The target is the sigma factor-binding protein Crl from Plesiomonas shigelloides.

Target sequence: MLVLGQPRSKLIRKLTALGPYLRESQCLEQQFFFDCLAVCANPRLPTEKREFWGWWLELQADADRQALTYQYRFGFYDKNGDWLEKPLPDKTIADEVHNTLRVFYPRLRQLLHSLEIELQPAPGVCGIDLNTAA

Starting nanobody (VHH), numbered sequentially along the chain: QVQLVESGGGLVQAGGSLRLSCAASGFTISSAFLAWYRQAPGKEREWVAAIYSRSGTIKYADSVKGRFTISRDNAKNTVYLQMNSLKPEDTAVYYCYVSTLYEYWGQGTQVTVSA

Predicted starting complex, target first:
Amino acid sequence: MLVLGQPRSKLIRKLTALGPYLRESQCLEQQFFFDCLAVCANPRLPTEKREFWGWWLELQADADRQALTYQYRFGFYDKNGDWLEKPLPDKTIADEVHNTLRVFYPRLRQLLHSLEIELQPAPGVCGIDLNTAA
Amino acid sequence: QVQLVESGGGLVQAGGSLRLSCAASGFTISSAFLAWYRQAPGKEREWVAAIYSRSGTIKYADSVKGRFTISRDNAKNTVYLQMNSLKPEDTAVYYCYVSTLYEYWGQGTQVTVSA
Repeated sequence: MLVLGQPRSKLIRKLTALGPYLRESQCLEQQFFFDCLAVCANPRLPTEKREFWGWWLELQADADRQALTYQYRFGFYDKNGDWLEKPLPDKTIADEVHNTLRVFYPRLRQLLHSLEIELQPAPGVCGIDLNTAA
Repeated sequence: QVQLVESGGGLVQAGGSLRLSCAASGFTISSAFLAWYRQAPGKEREWVAAIYSRSGTIKYADSVKGRFTISRDNAKNTVYLQMNSLKPEDTAVYYCYVSTLYEYWGQGTQVTVSA
């Protein structure tokens, strides 16, 4: 199966190599899904009770524009692994969480550009500034 | 204790309909990745339909678009697959799949479509 002119299996391998964030089982056809457990809310808790501030990011192919469109949200992963869309609780945590996405985004964009694929925001995306030098 | 329990499978004539249900316990489905897979005899398991609960995106395999509808009831913690205009090639064991940070599979329910 091709995704924007690339073998899907090749694209999956390259996206996986960007970091531990790709959820391959949630990558269906021309859609790719990432999540990040950026900041442990209370690292003193036992591992099975730990909760995390973080984000998810979804890519969707748009063949007409030779692009993947992205959307993302910041929030919280509770001890059961369930996602809750919650405001980040303070500036220190927000800066750390935002930074994980700001480090990831240019690497994702550069990878996709090397494959002649554009990375563009989905309609209505609202969030932090992810652009690097442009 | 986490559990996914599928129901609603059976034998139906071509052109008929079935509705599969998948009841989840031990976690909530409201923010989860929800999917149905199927496996026909001698074939690899294949994806059929999915809901990305966090983004609201819903996707279908080309072979079922326009005939199948995935849905959910968050109050009942249950995922559904409405299957209309069934064809003999839809004959398979259908599996519920739910993913949070962890992945869960149901036991499977047989759907058989006679010509």

All structures and outcomes here are computed predictions, and none has been confirmed by experiment.

Round 1 makes the edit R54H in the binder's CDR2. All told, the variant is predicted to bind more weakly than its parent, the starting design. Arg54 hydrogen bonds to target Gln26 and Tyr77 while lying against target Phe33, Trp56 and Trp83. His54 keeps those aromatic neighbours and bonds to Trp56, but loses the bonds to Gln26 and Tyr77, probably for lack of reach. Binder Ser31 and Tyr52 also lose their bonds to the target backbone. The edit is dropped.

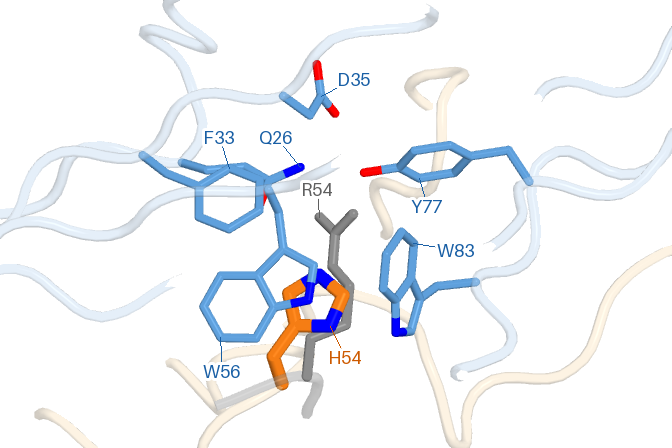
R54H with target Gln26, Phe33, Trp56, Tyr77 and Trp83, showing the old side chain in gray, the new one in orange and target residues in blue. The close-ups each come from a single predicted structure, whose polar contacts are dashed; a bond that most other predictions lack is treated as absent in the text.

Round 2 tries L101V in CDR3. In the modelled complex, the variant binds far less favorably than the parent. Binder Leu101 rests against target Leu37, Tyr77 and Gly81, and its backbone hydrogen bonds to that of Gly81. With valine, the binder cannot be placed reliably. A shorter side chain that branches near the backbone may fail to fill this patch. Leu101 stays.

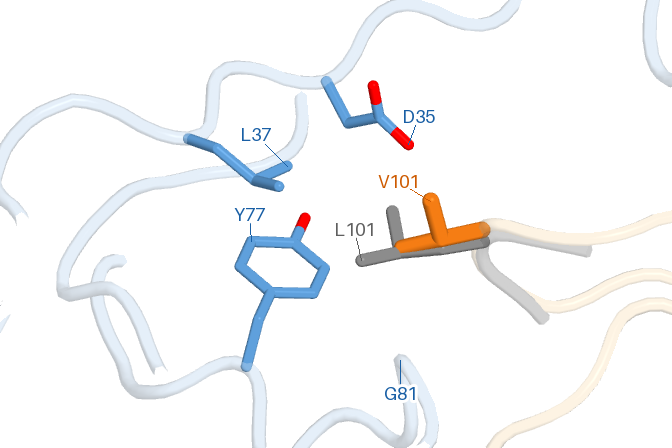
L101V beside target Asp35, Leu37, Tyr77 and Gly81.

Round 3 brings F33T to CDR1, and predicted binding suffers badly. Binder Phe33 lies against target Gln26 and Leu28, which threonine only grazes. The binder shifts, gaining contacts with target Ser25, Leu28 and Glu29, while its Thr28 and Ser31 lose their hold on target Asp82 and Trp83. The ring seems to help set how the whole nanobody sits, and it is retained.

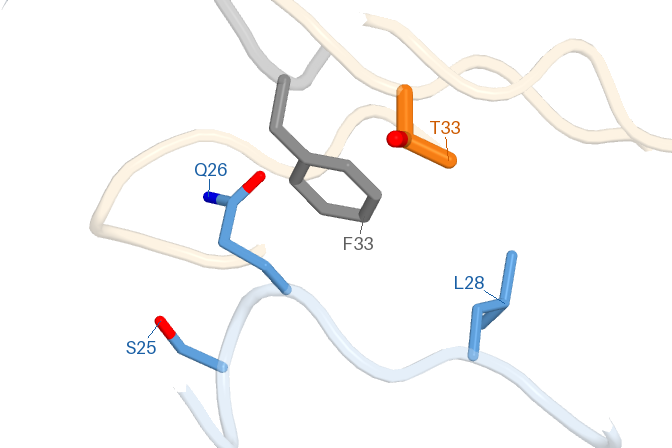
F33T beside target Ser25, Gln26 and Leu28.

Round 4 combines S53T/T100N/E103T. The variant's engagement with the target is predicted to intensify, and it becomes the parent. Binder position 53, in CDR2, has no lasting contact before or after. In CDR3, Thr100 leans on target Gly81, whereas Asn100 makes a backbone hydrogen bond to target Gln26 and also bonds to target Asp82, a natural partner for an amide. Binder Glu103 bonds to target Ser25, which Thr103 hardly reaches.

Elsewhere, binder Ala50 and Lys59 settle against target Leu28, binder Tyr52 meets target Glu58, and binder Asp62 no longer sits near the like charge of target Glu29. Hydrogen bonds from binder Thr28 and Tyr97 are lost. Because the edits arrive together, none can be credited alone.

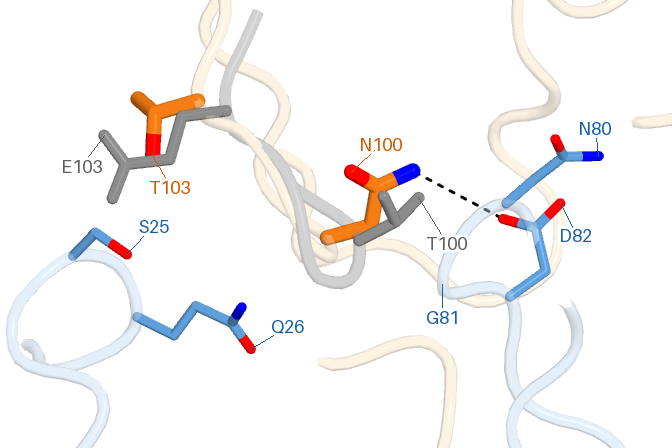
T100N/E103T with target Ser25, Gln26, Gly81 and Asp82.

Round 5 turns to Y52H in CDR2, for which binding is expected to hold about level. Binder Tyr52 bonds to the backbone of target Gln26 and spreads over target Gln26, Leu28, Gln31, Phe33 and Glu58. His52 keeps the bond but covers only Gln26 and Phe33 of that patch, suggesting that tyrosine's wider footprint brings little net benefit. The parent is unchanged.

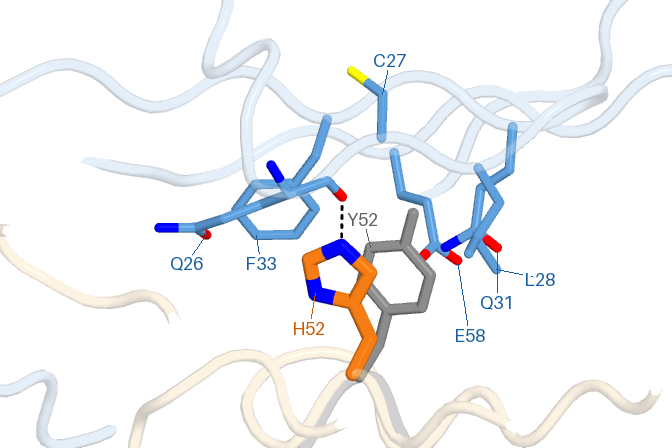
Y52H among target Gln26, Leu28, Gln31, Phe33 and Glu58.

Round 6 tests F33Y in CDR1. Overall, the variant is predicted to bind much more weakly. The edit adds only a hydroxyl to the ring that sits against target Gln26 and Leu28, yet no dependable binding arrangement emerges. There may be no room for that polar group, or no partner for it once buried. The edit is discarded.

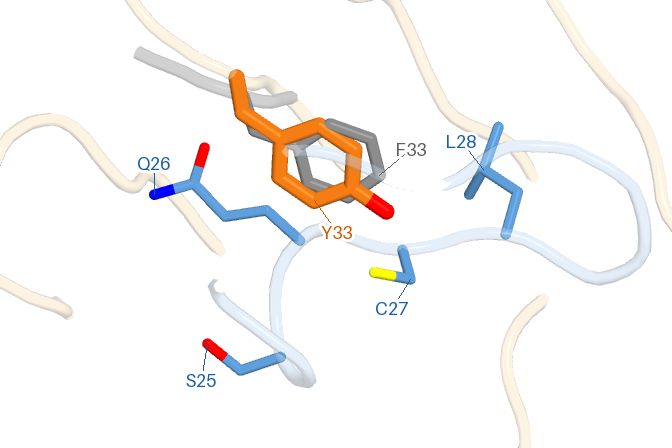
F33Y next to target Ser25, Gln26, Cys27 and Leu28.

Round 7 puts F33W at the same position. In the computed complex, the variant binds far less favorably than the parent, and its placement is too uncertain to describe. The larger indole may crowd target Gln26 and Leu28. Taken with threonine and tyrosine, this suggests a site closely fitted to phenylalanine, which the binder keeps.

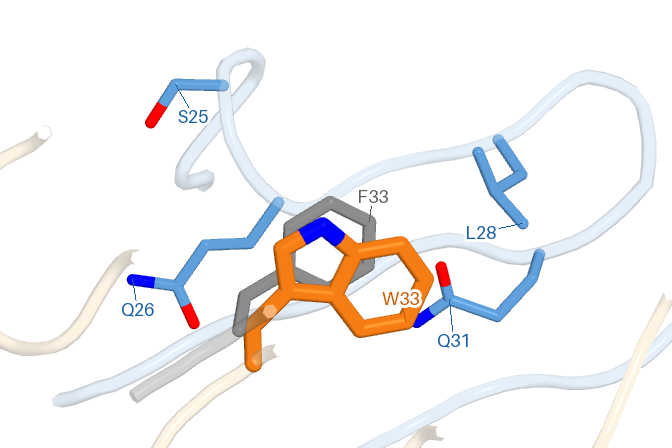
F33W next to target Ser25, Gln26, Leu28 and Gln31.

Round 8 makes R54S in CDR2, and modelled binding suffers severely. In this parent, Arg54 adds a salt bridge with target Asp35 to its hydrogen bonds and aromatic contacts. The serine variant finds no convincing fit. Serine has neither the charge to pair with Asp35 nor the length to lie along the target's rings, which plausibly explains the loss. Arg54 remains.

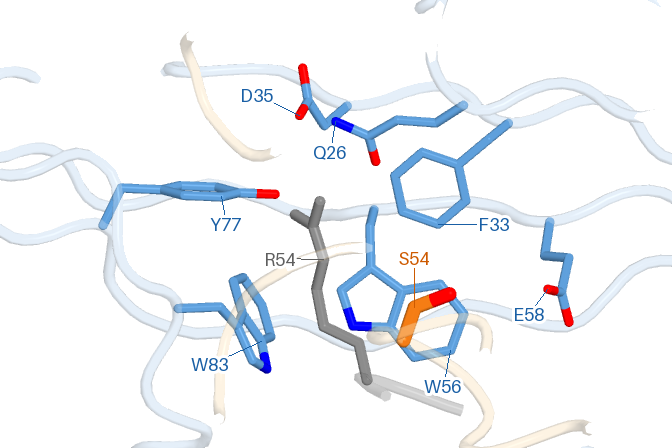
R54S laid onto the parent's pose, with target Gln26, Phe33, Asp35, Trp56, Tyr77 and Trp83.

Round 9 introduces N100Y in CDR3. The variant's predicted engagement with the target fades sharply. Binder Asn100 links to target Gln26 through the backbone and bonds to target Asp82, while the tyrosine variant has no trustworthy position on the target. A rigid ring may be too bulky between these target loops. The edit is not kept.

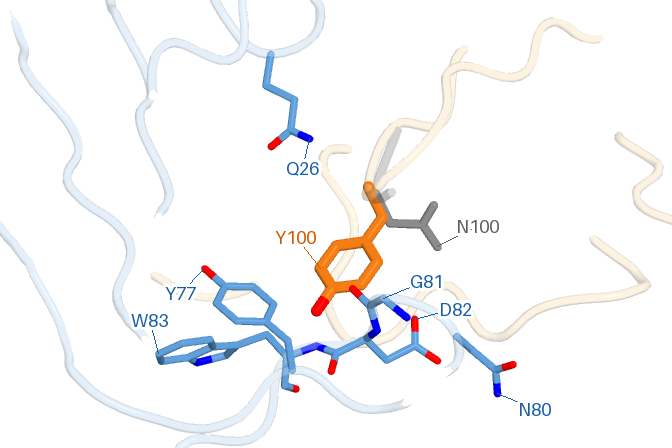
N100Y laid onto the parent's pose, with target Gln26, Asn80, Gly81 and Asp82.

Round 10 tries Y52N in CDR2, for which binding is expected to rise. Asn52 touches only target Phe33, giving up tyrosine's bond to the target Gln26 backbone and the rest of its footprint. The contacts do not explain the gain, though a compact side chain may let the loop sit more comfortably against the target's strands. This variant becomes the parent.

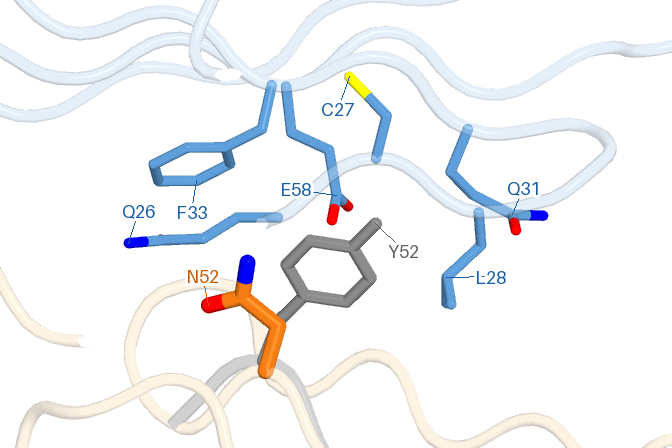
Y52N among target Gln26, Leu28, Gln31, Phe33 and Glu58.

Round 11 edits all three CDRs with F33R/R54F/T103S. Altogether, the variant is predicted to bind far more weakly, with no reliable docking. It puts a charge where binder Phe33 meets target Leu28, and removes the charge that pairs with target Asp35. Binder Thr103 only brushes target Ser25, so earlier rounds make the other two edits likelier causes, although this round cannot separate them. All three are dropped.

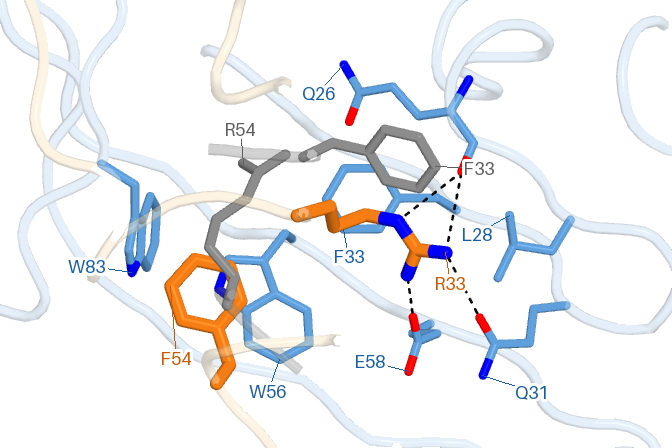
F33R/R54F with target Gln26, Leu28, Phe33, Trp56 and Trp83.

Round 12 makes T28V in CDR1. As modelled, the variant binds about as favorably as the parent. Binder Thr28 now touches target Asp82 and makes a backbone hydrogen bond to it. The similarly shaped valine keeps the contact without the bond, so that bond appears to matter little. Thr28 stays.

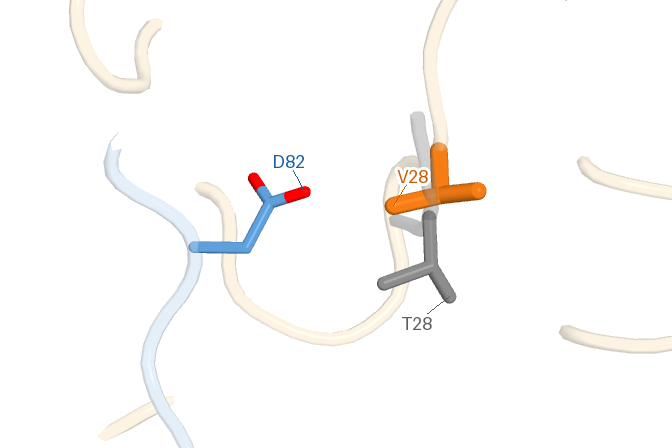
T28V beside target Asp82.

Round 13 tests K59Y in CDR2, and predicted binding is essentially unaffected. Both side chains lie against target Leu28 and Gln31, and tyrosine adds a hydrogen bond to target Glu58. That bond may do little more than replace bonds to water. The parent keeps Lys59.

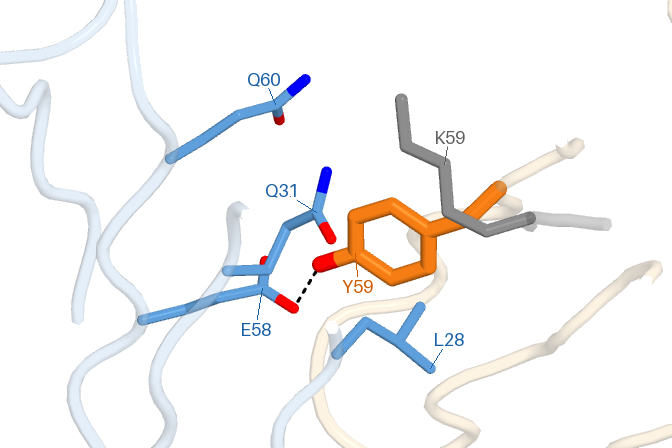
K59Y with target Leu28, Gln31, Glu58 and Gln60.

Round 14 brings Y102I to CDR3. The variant's engagement with the target is predicted to strengthen, and it becomes the parent. Binder Tyr102 only skims target Asn80 and Gly81, and Ile102 has no persistent target contact. Binder Ser99 also loses its hydrogen bond to target Gln26. These contacts do not account for the improvement, which might instead come from the shape of the loop.

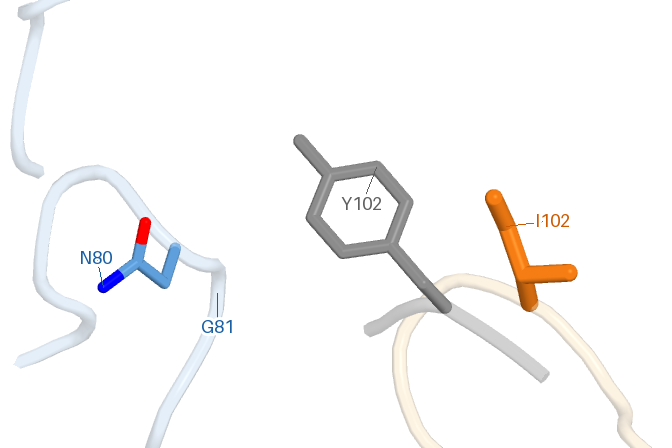
Y102I near target Asn80 and Gly81.

Round 15 tries N52F in CDR2, for which binding is expected to fall steeply. Phe52 trades asparagine's contact with target Phe33 for target Leu28, Gln31 and Glu58. Binder Lys59 gains contact with Gln31, but binder Arg54 no longer presses against target Asp35. The ring may disturb the seating of that arginine. Asn52 is retained, having fared better than any ring tried here.

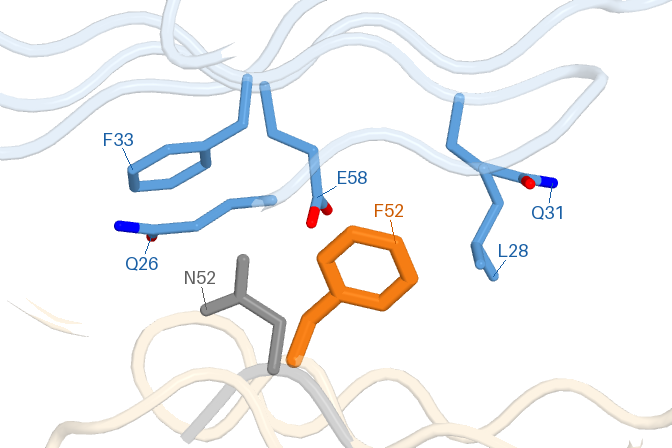
N52F among target Gln26, Leu28, Gln31, Phe33 and Glu58.

Round 16 combines S31A/N52R/N100K. All told, the variant is predicted to bind more weakly. Binder Ala31 still touches target Asp82 and Trp83 but lacks serine's hydrogen bonds to them. Binder Arg52 keeps contact with target Phe33 and adds bonds to target Gln31 and the Gln26 backbone, plus a salt bridge with target Glu58. Binder Lys100 keeps the backbone bond to Gln26 and forms a salt bridge with Asp82.

The new charge pairs may not repay the lost serine bonds and the cost of confining long, charged side chains, but no edit is isolated. The parent stands.

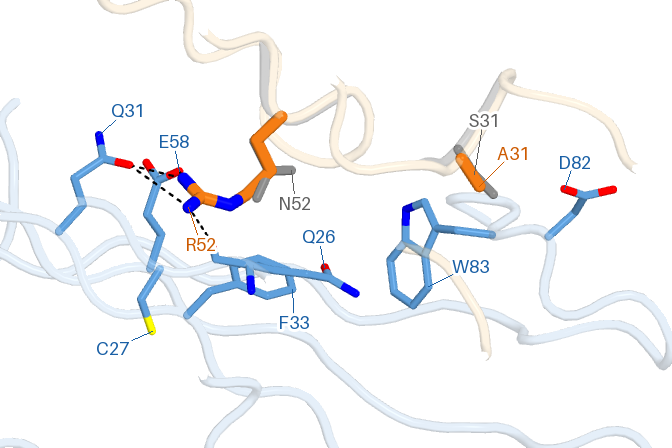
S31A/N52R with target Gln26, Gln31, Phe33, Glu58, Asp82 and Trp83.

The best design is the round 14 variant, which carries Y52N/S53T/T100N/Y102I/E103T. It is predicted to bind far better than the starting nanobody, and its interface is modelled with confidence.

Final sequence: QVQLVESGGGLVQAGGSLRLSCAASGFTISSAFLAWYRQAPGKEREWVAAINTRSGTIKYADSVKGRFTISRDNAKNTVYLQMNSLKPEDTAVYYCYVSNLITYWGQGTQVTVSA

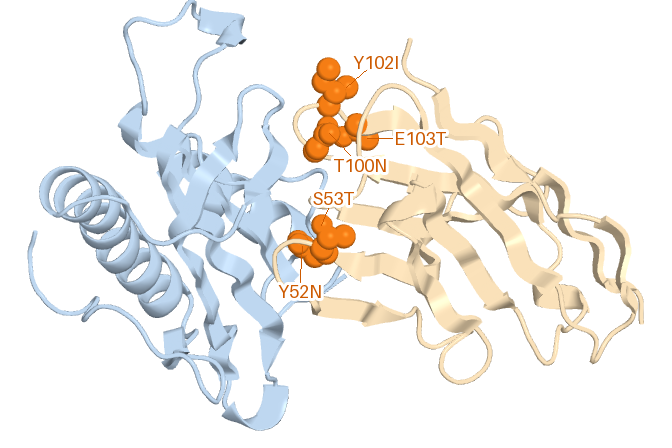
The whole final complex, with the target in pale blue, the binder in pale orange and side chains that differ from the start as orange spheres.

Against Crl, the predictions favor a binder built around Arg54, Phe33 and Leu101. Position 54 calls for a long, positive side chain that lies along target Phe33, Trp56 and Trp83 while reaching target Gln26, Asp35 and Tyr77. Binder position 33 suits a plain phenyl ring against target Gln26 and Leu28, and position 101 does much better with leucine than valine beside target Gly81.

Around these, the favored design uses small polar side chains. Binder Ser31 bonds to target Asp82 and Trp83, binder Ser55 and Thr57 to target Glu58, and binder Ser99 to target Ser25, though none is tested alone. Asparagine is preferred at binder position 52, and isoleucine over tyrosine at 102. Binder Thr53, Asn100 and Thr103 are supported only as a set, while positions 28 and 59 tolerate the edits tried.

The predictions argue against replacing binder Arg54, resizing binder Phe33, shortening Leu101, or placing a large ring at position 52 or 100. They also give no reason to add contacts for their own sake: variants with new hydrogen bonds or salt bridges can fare the same or worse, and both single edits that improve predicted binding leave that residue touching less of the target.